Researcher: The target is a DUF2188 domain-containing protein from an unclassified Mesotoga, possibly just one domain of it.

Target sequence: MDHHEELRKIPSISEEIIENIYHVRPHEGSWIVDHESEERIIHRFDEKDDTITAASELAGSSPEGKLVIHDSKGNVDRDETVRIR

Starting minibinder: DLRERYAHDPGGRDVLQRAMLDLQIAVLRANGGDPEVLRRFEAARARLDWPGLAHYLYEVDQTMERTDPAAHRRYVELRRAYYSWLRVRRALQ

Backbone model:
Amino acid sequence: MDHHEELRKIPSISEEIIENIYHVRPHEGSWIVDHESEERIIHRFDEKDDTITAASELAGSSPEGKLVIHDSKGNVDRDETVRIR
Amino acid sequence: DLRERYAHDPGGRDVLQRAMLDLQIAVLRANGGDPEVLRRFEAARARLDWPGLAHYLYEVDQTMERTDPAAHRRYVELRRAYYSWLRVRRALQ
Repeated sequence: MDHHEELRKIPSISEEIIENIYHVRPHEGSWIVDHESEERIIHRFDEKDDTITAASELAGSSPEGKLVIHDSKGNVDRDETVRIR
Repeated sequence: DLRERYAHDPGGRDVLQRAMLDLQIAVLRANGGDPEVLRRFEAARARLDWPGLAHYLYEVDQTMERTDPAAHRRYVELRRAYYSWLRVRRALQ
């Protein structure tokens, strides 16, 4: 699946660092944080802003964390690289 | 409004984490769940490490909402204030 072996030597700016990606998405009338690789709910909030903040805290625990924010229809709205000092 | 009260308080992290953890521990004790989970929450309370409980927060949230909606509303208010505090903290960096 993610076996694109010939690309393993690509420079470090590759998007293959996927395990540090957290999603903010709508779920059953609320908002959730889940992890790209596991799809397990980590947090649930009524408000999107709090959901984004919680996901940012988790993504910022690693230097290459990424946040994928979805709109209310479930489509990807934007993504960001999270850099927390 | 808890958000306004704590947003610029340098002690807000500790106060809000204590308040959240006290509610969560009370709900866990009342519902007789997995004792390992309770021990983890009690240890986090002693260290003030609420974020370290991330893997458990969803299940406890659902239990609280089901069994004690008033406590859940209070917990949600505290959590909102904590992330508001965190947003202010990040803006100061």

Modeller: Every structure and outcome here is a prediction, and none rests on a binding measurement.

Researcher: The first trial changes the binder's Tyr58 to His and Tyr83 to Asp. How does it fare?

Modeller: It ranks lower than the start. Tyr58, in helix 4, lay against the target's Ile41 and Arg44 and hydrogen-bonded to the latter. Tyr83, in helix 5, covered the target's Phe45, Thr53 and Ala54. The variant has no reliable placement. Smaller, more polar side chains probably cover these surfaces poorly, though neither mutation can be blamed alone.

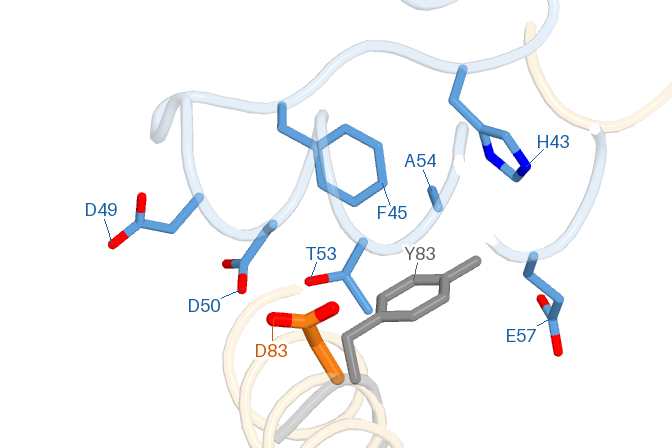
Tyr83 to Asp, laid onto the earlier pose near target Phe45, Thr53 and Ala54, with the old side chain gray, the new one orange and target residues blue. Each close-up shows one of several predicted models, with close polar atoms joined by dashes; the discussion ignores those that don't recur across predictions.

Researcher: What about Tyr58 to Phe by itself?

Modeller: That ranks far higher and becomes the running best. The hydrogen bond to target Arg44 goes, but the ring keeps its packing, adds target Ile42 and forms a backbone-to-backbone hydrogen bond with it. Binder Ala54 now meets target Leu58, while binder Tyr83 and Arg90 hydrogen-bond to target Glu57 and Ser56, respectively. The ring may sit better against the isoleucines in this setting.

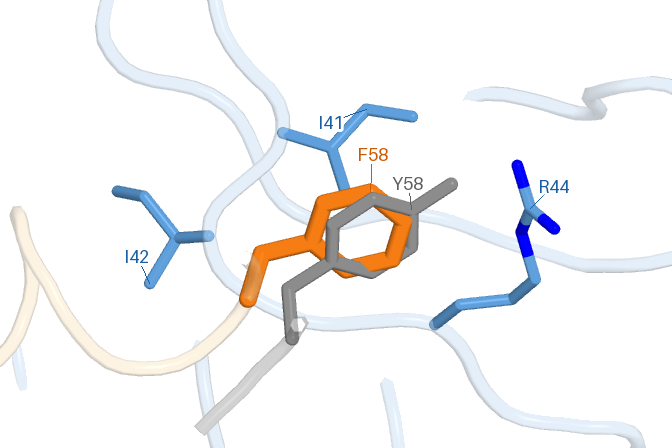
Tyr58 to Phe, with target Ile41, Ile42 and Arg44.

Researcher: From there, Arg3 to Ala with Phe58 to Gln?

Modeller: The pair ranks far lower, and no convincing complex emerges. Arg3, in helix 1, had no lasting contact with the target, so losing the ring against target Ile41, Ile42 and Arg44 is the likelier cause, although it isn't isolated.

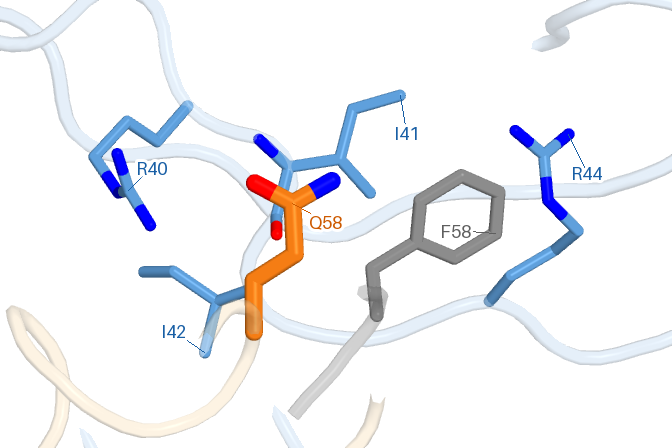
Phe58 to Gln, with target Arg40, Ile41, Ile42 and Arg44.

Researcher: And Ala54 to Pro, in the binder's helix 4?

Modeller: It ranks lower. Alanine rested on target Leu58, whereas proline meets target Ile42 in a shifted pose, and binder Arg79 loses a hydrogen bond to target His43. Proline lacks a backbone amide hydrogen and may distort the helix.

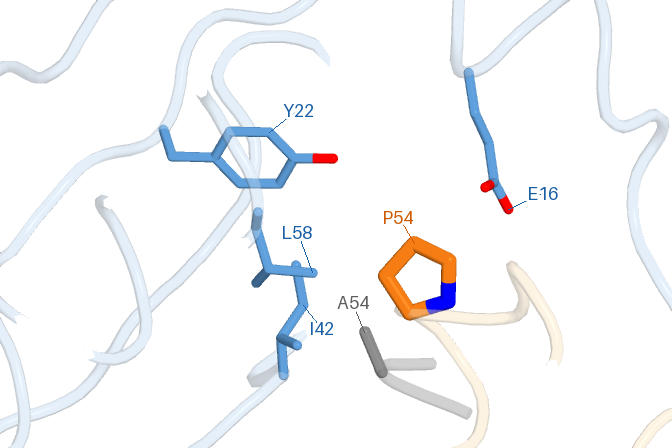
Ala54 to Pro, with target Tyr22, Ile42 and Leu58.

Researcher: Suppose Pro51 to Glu is combined with Gln93 to Glu.

Modeller: The result ranks lower. Pro51, in helix 4, touched target Glu57, so its replacement brings like charges together. At the binder's tail, residue 93 loses its hydrogen bond to target Arg85. Binder Arg90 gains a salt bridge to target Glu57 but also nears target Arg85, and Phe58's backbone bond disappears, along with packing by binder Trp50 and Ala54. Repulsion may contribute, but the mutations' shares are unclear.

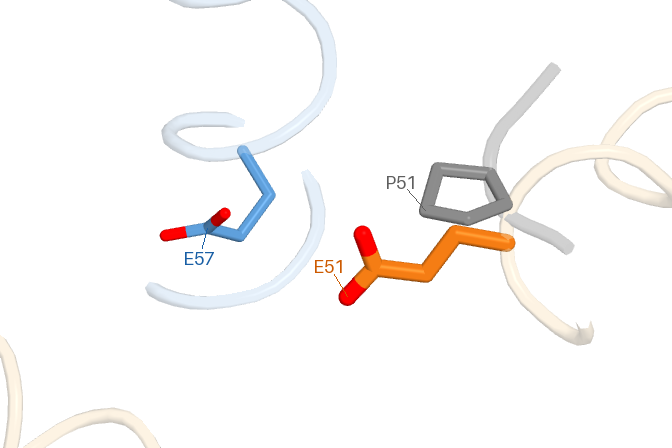
Pro51 to Glu, beside target Glu57.

Researcher: What does Arg90 to Tyr do, in helix 5?

Modeller: It ranks lower than the running best. Arginine hydrogen-bonded to target Ser56, while tyrosine only grazes target Arg85. The binder moves, and its Ala54 leaves target Leu58. A rigid ring seems a poor substitute for arginine's flexible reach.

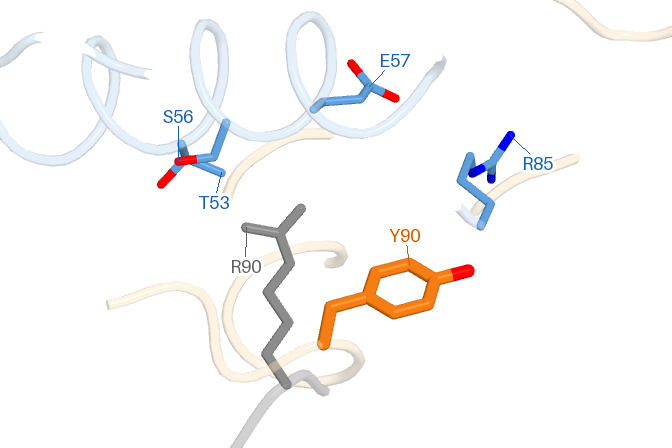
Arg90 to Tyr, with target Ser56, Glu57 and Arg85.

Researcher: How about Trp50 to Lys with Phe58 to Ser?

Modeller: Far lower in rank, with no dependable pose. Both sit in helix 4, where Trp50 lay against target His43 and Phe58 against Ile41, Ile42 and Arg44. Removing both rings presumably strips too much packing from the target's strand.

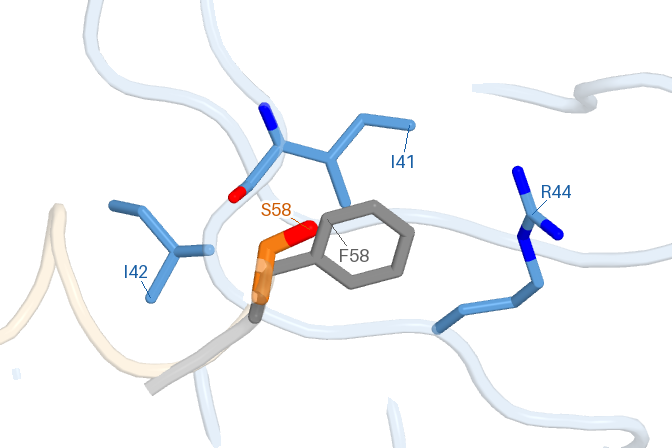
Phe58 to Ser, laid onto the earlier pose beside target Ile41, Ile42 and Arg44.

Researcher: Back at the binder's position 90, what about Arg90 to Lys?

Modeller: Lysine ranks lower too. It finds no steady partner in place of target Ser56, and binder Tyr83 loses its hydrogen bond to target Glu57. Charge alone appears insufficient; arginine's longer side chain and broad hydrogen-bonding tip may matter.

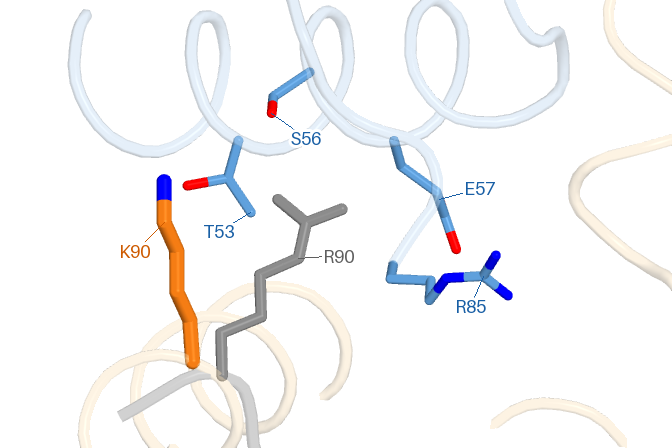
Arg90 to Lys, with target Ser56, Glu57 and Arg85.

Researcher: What happens with Tyr83 to Arg plus Arg87 to Glu?

Modeller: The design ranks far lower and cannot be placed with confidence. Tyr83 covered target Phe45, Thr53 and Ala54 and hydrogen-bonded to His43 and Glu57. Arg87, a turn along helix 5, formed a salt bridge with target Asp50 and a hydrogen bond with Thr53. Burying a charge at 83 or pointing an acid at Asp50 could each be costly.

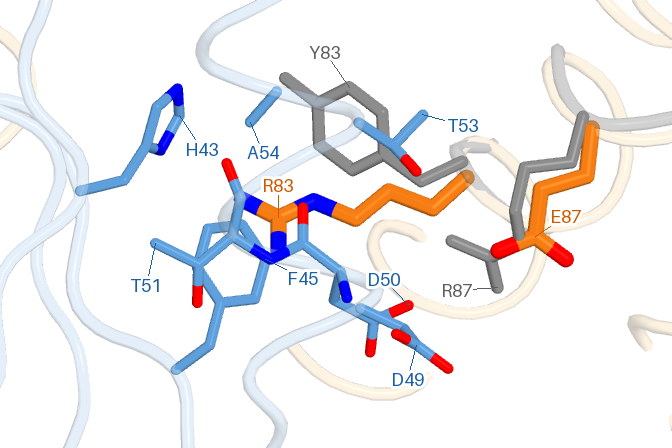
Tyr83 to Arg and Arg87 to Glu, laid onto the earlier pose near target Phe45, Asp50 and Thr53.

Researcher: And Gln93 to Glu on its own?

Modeller: That ranks far lower. The hydrogen bond to target Arg85 fades to a glancing touch. Binder Arg80 gains a salt bridge to target Asp46, while binder Arg79 loses its bond to His43. An acid might be expected to suit Arg85, and the contacts don't explain so large a drop.

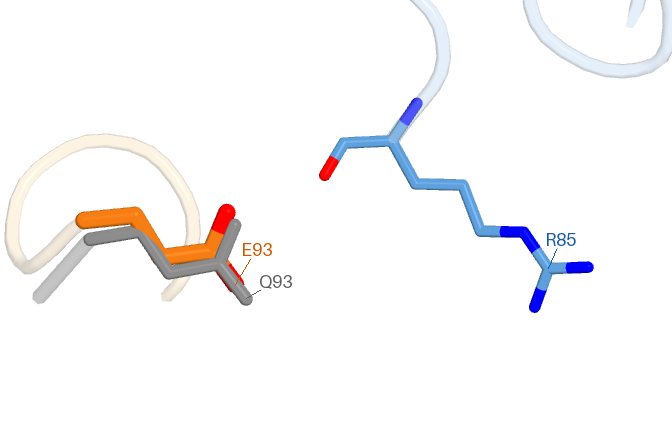
Gln93 to Glu, beside target Arg85.

Researcher: What of Leu57 to Glu, in the binder's helix 4?

Modeller: It ranks higher and is carried forward with Phe58. Leucine simply lay against target His43; glutamate keeps that contact and adds a hydrogen bond, which plausibly suits the polar ring better. The pose shifts, and binder Arg80 pairs with target Asp46. Binder Trp50 and Arg79 give up their contacts with His43, and binder Tyr82 leaves target Glu57.

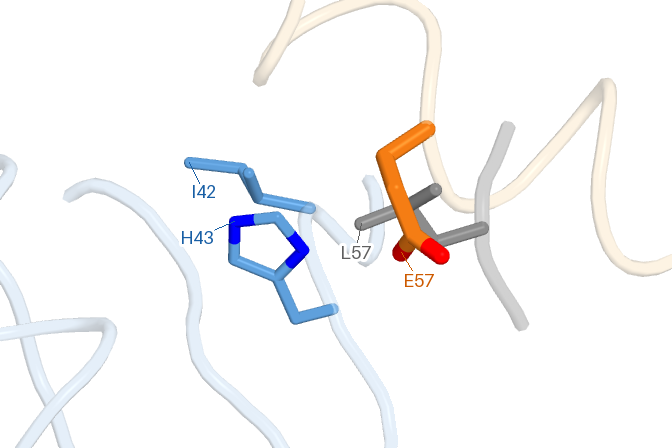
Leu57 to Glu, with target Ile42 and His43.

Researcher: Then Arg80 to Thr, in helix 5?

Modeller: This one ranks lower. The salt bridge to Asp46, in a target loop, is lost, and threonine only brushes target Asp50. It is probably too short, as well as uncharged, for this acidic patch.

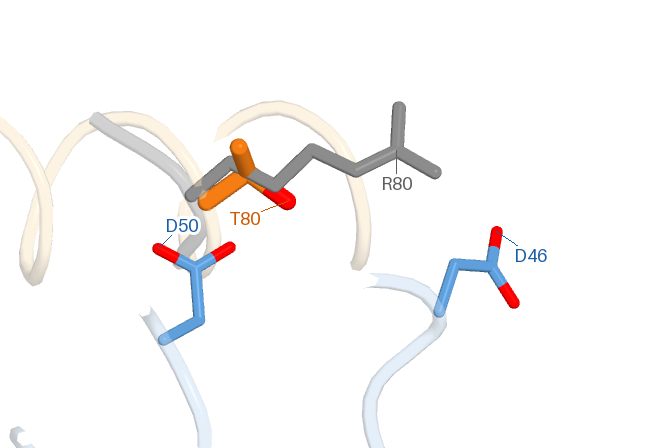
Arg80 to Thr, with target Asp46 and Asp50.

Researcher: How do Glu59 to Trp and Arg79 to Lys fare together?

Modeller: They rank lower. Glu59, in helix 4, hardly reached target Leu7; tryptophan meets target Ile10 and hydrogen-bonds to the backbone of Lys9. In helix 5, Lys79 stays against target Phe45 but lacks arginine's hydrogen bond to the Arg44 backbone. That loss may outweigh the gains, which include contacts by binder Trp50, Tyr82 and Tyr83, but the mutations aren't separated.

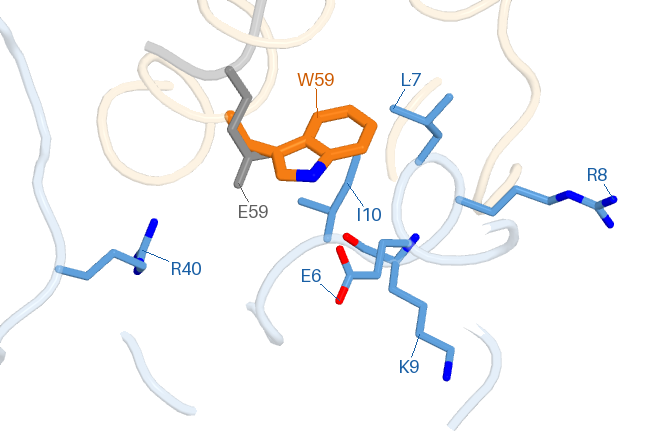
Glu59 to Trp, with target Leu7, Lys9 and Ile10.

Researcher: What about the binder's Arg87 to Thr?

Modeller: The rank is about the same, so Arg87 stays. Its links to target Asp49, Asp50 and Thr53 give way to hydrogen bonds with target Glu57 as the binder repositions. Binder Arg3 takes up Asp50 and Trp50 returns to target His43, while Phe58's backbone bond is lost. The rearrangement appears to compensate.

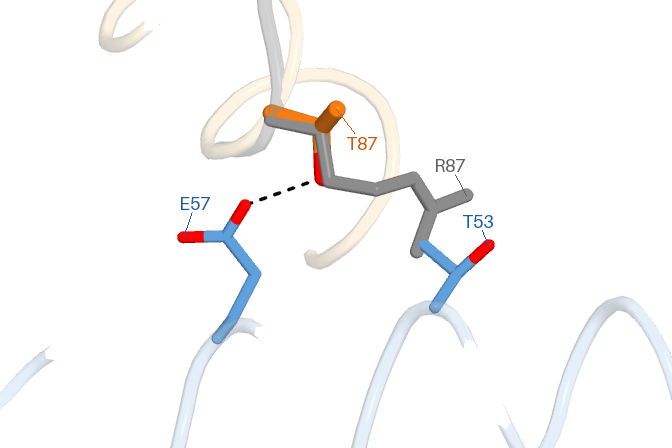
Arg87 to Thr, with the old binder laid onto the new pose near target Thr53 and Glu57.

Researcher: And His55 to Gln, in helix 4?

Modeller: It ranks about level and isn't kept. Histidine's packing against target Ile13 and Ile42 goes, the pose shifts, and binder Phe58 also leaves Ile42. The hydrogen bond from residue 55's backbone to target Arg40 survives, perhaps explaining the tolerance.

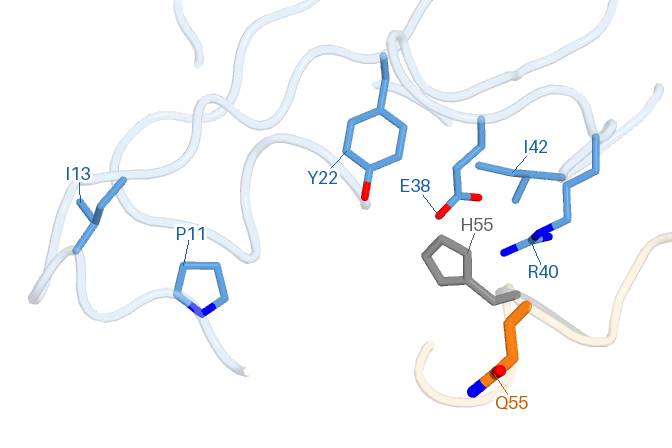
His55 to Gln, with target Ile13, Arg40 and Ile42.

Researcher: What does Arg3 to Lys with Phe58 to Gln give?

Modeller: A far lower rank and no trustworthy pose. Arg3 by now forms a salt bridge with target Glu47, which lysine could in principle preserve. Suspicion again falls on removing the ring from target Ile41, Ile42 and Arg44, though Gln58 has only appeared alongside another mutation.

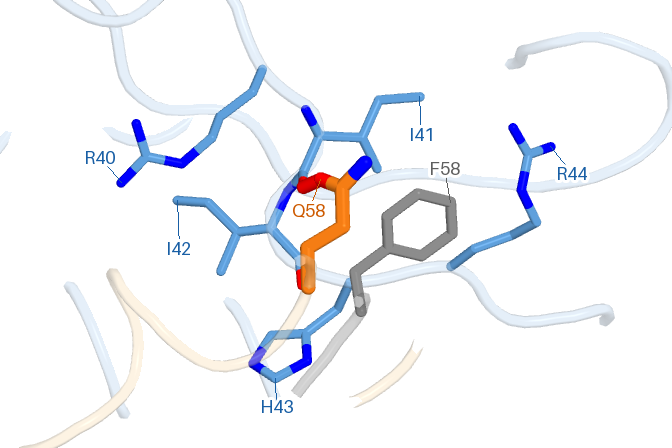
Phe58 to Gln, with target Ile41, Ile42, His43 and Arg44.

Researcher: How about Phe58 to Tyr with Gln62 to Val, both in helix 4?

Modeller: Together they rank higher and become the running best. Tyrosine keeps phenylalanine's packing and backbone bond to target Ile42, while valine, like glutamine, only skims target Arg44. Binder Asp61 gains a salt bridge to Arg44. Target Glu57 loses binder Pro51 but gains packing from Leu86 and a salt bridge from Arg90. These contacts may explain the rise, but neither mutation earns sole credit. Since phenylalanine beat tyrosine earlier, the preferred ring may depend on its neighbours.

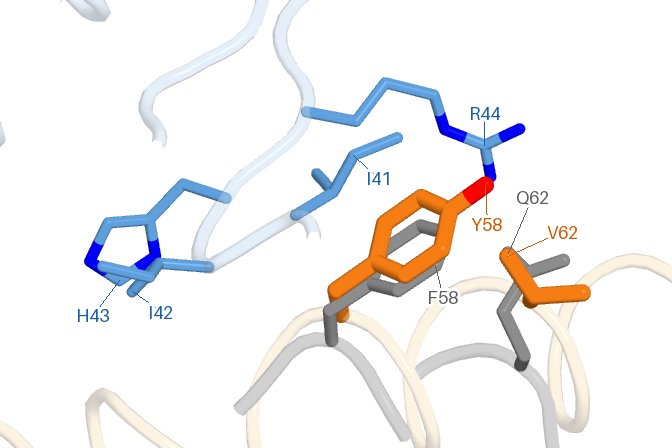
Phe58 to Tyr and Gln62 to Val, with target Ile41, Ile42 and Arg44.

Researcher: And His55 to Tyr with Leu86 to Glu?

Modeller: That combination ranks far lower. Tyr55 keeps the hydrogen bonds to target Arg40 but leans on it instead of Ile42. Leu86, in helix 5, lay against target Thr53 and Glu57; glutamate there puts an acid beside an acid. Binder Arg3 also loses its salt bridge to target Glu47. Repulsion is a plausible cause, though the tyrosine may contribute.

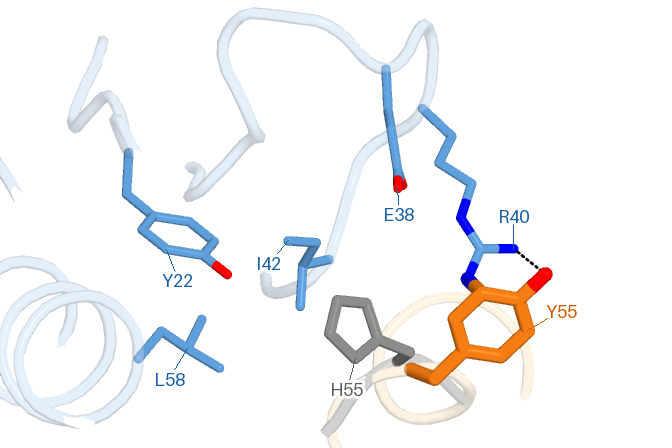
His55 to Tyr, with target Arg40 and Ile42.

Researcher: Which design is best overall?

Modeller: The one carrying Leu57 to Glu and Gln62 to Val, with position 58 back at tyrosine. It ranks far higher than the start, and its interface is confidently predicted.

Final sequence: DLRERYAHDPGGRDVLQRAMLDLQIAVLRANGGDPEVLRRFEAARARLDWPGLAHYEYEVDVTMERTDPAAHRRYVELRRAYYSWLRVRRALQ

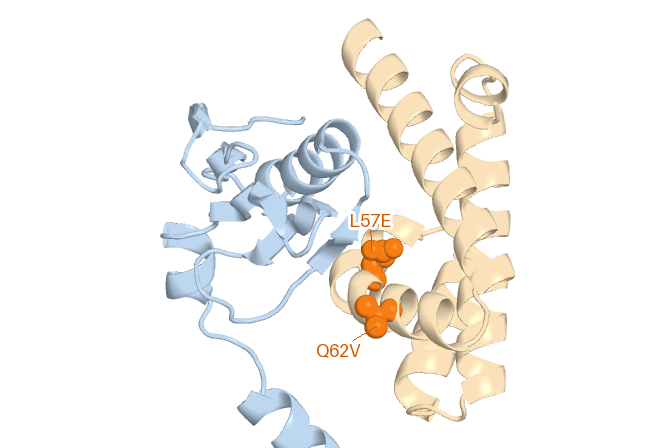
The final complex, with the target pale blue, the binder pale orange and side chains that differ from the start as orange spheres.

Researcher: What does this target want from a binder?

Modeller: Along the target's stretch from Arg40 to Phe45, the predictions favor an aromatic ring at binder position 58, against Ile41, Ile42 and Arg44. Binder Glu57 suits target His43, and binder Asp61 and Glu65 pair with Arg44. His55 engages target Arg40, though glutamine is tolerated.

From helix 5, they favor Tyr83 over target Phe45, Thr53 and Ala54, with nonpolar Leu86 alongside. Binder arginines supply much of the rest: 79 bonds to the Arg44 backbone, 80 pairs with Asp46, 87 with Asp50 and 90 with target Glu57, while Arg3 reaches Glu47 from helix 1. Position 87 can accept threonine, with a changed pose.

The predictions disfavor proline at 54, threonine at 80, lysine or tyrosine at 90 and glutamate at 93. On the weaker evidence of paired mutations, they also argue against replacing the large rings at 58 and 83 with polar or charged side chains, and against acids at 51, 86 or 87, facing the target's acidic helix.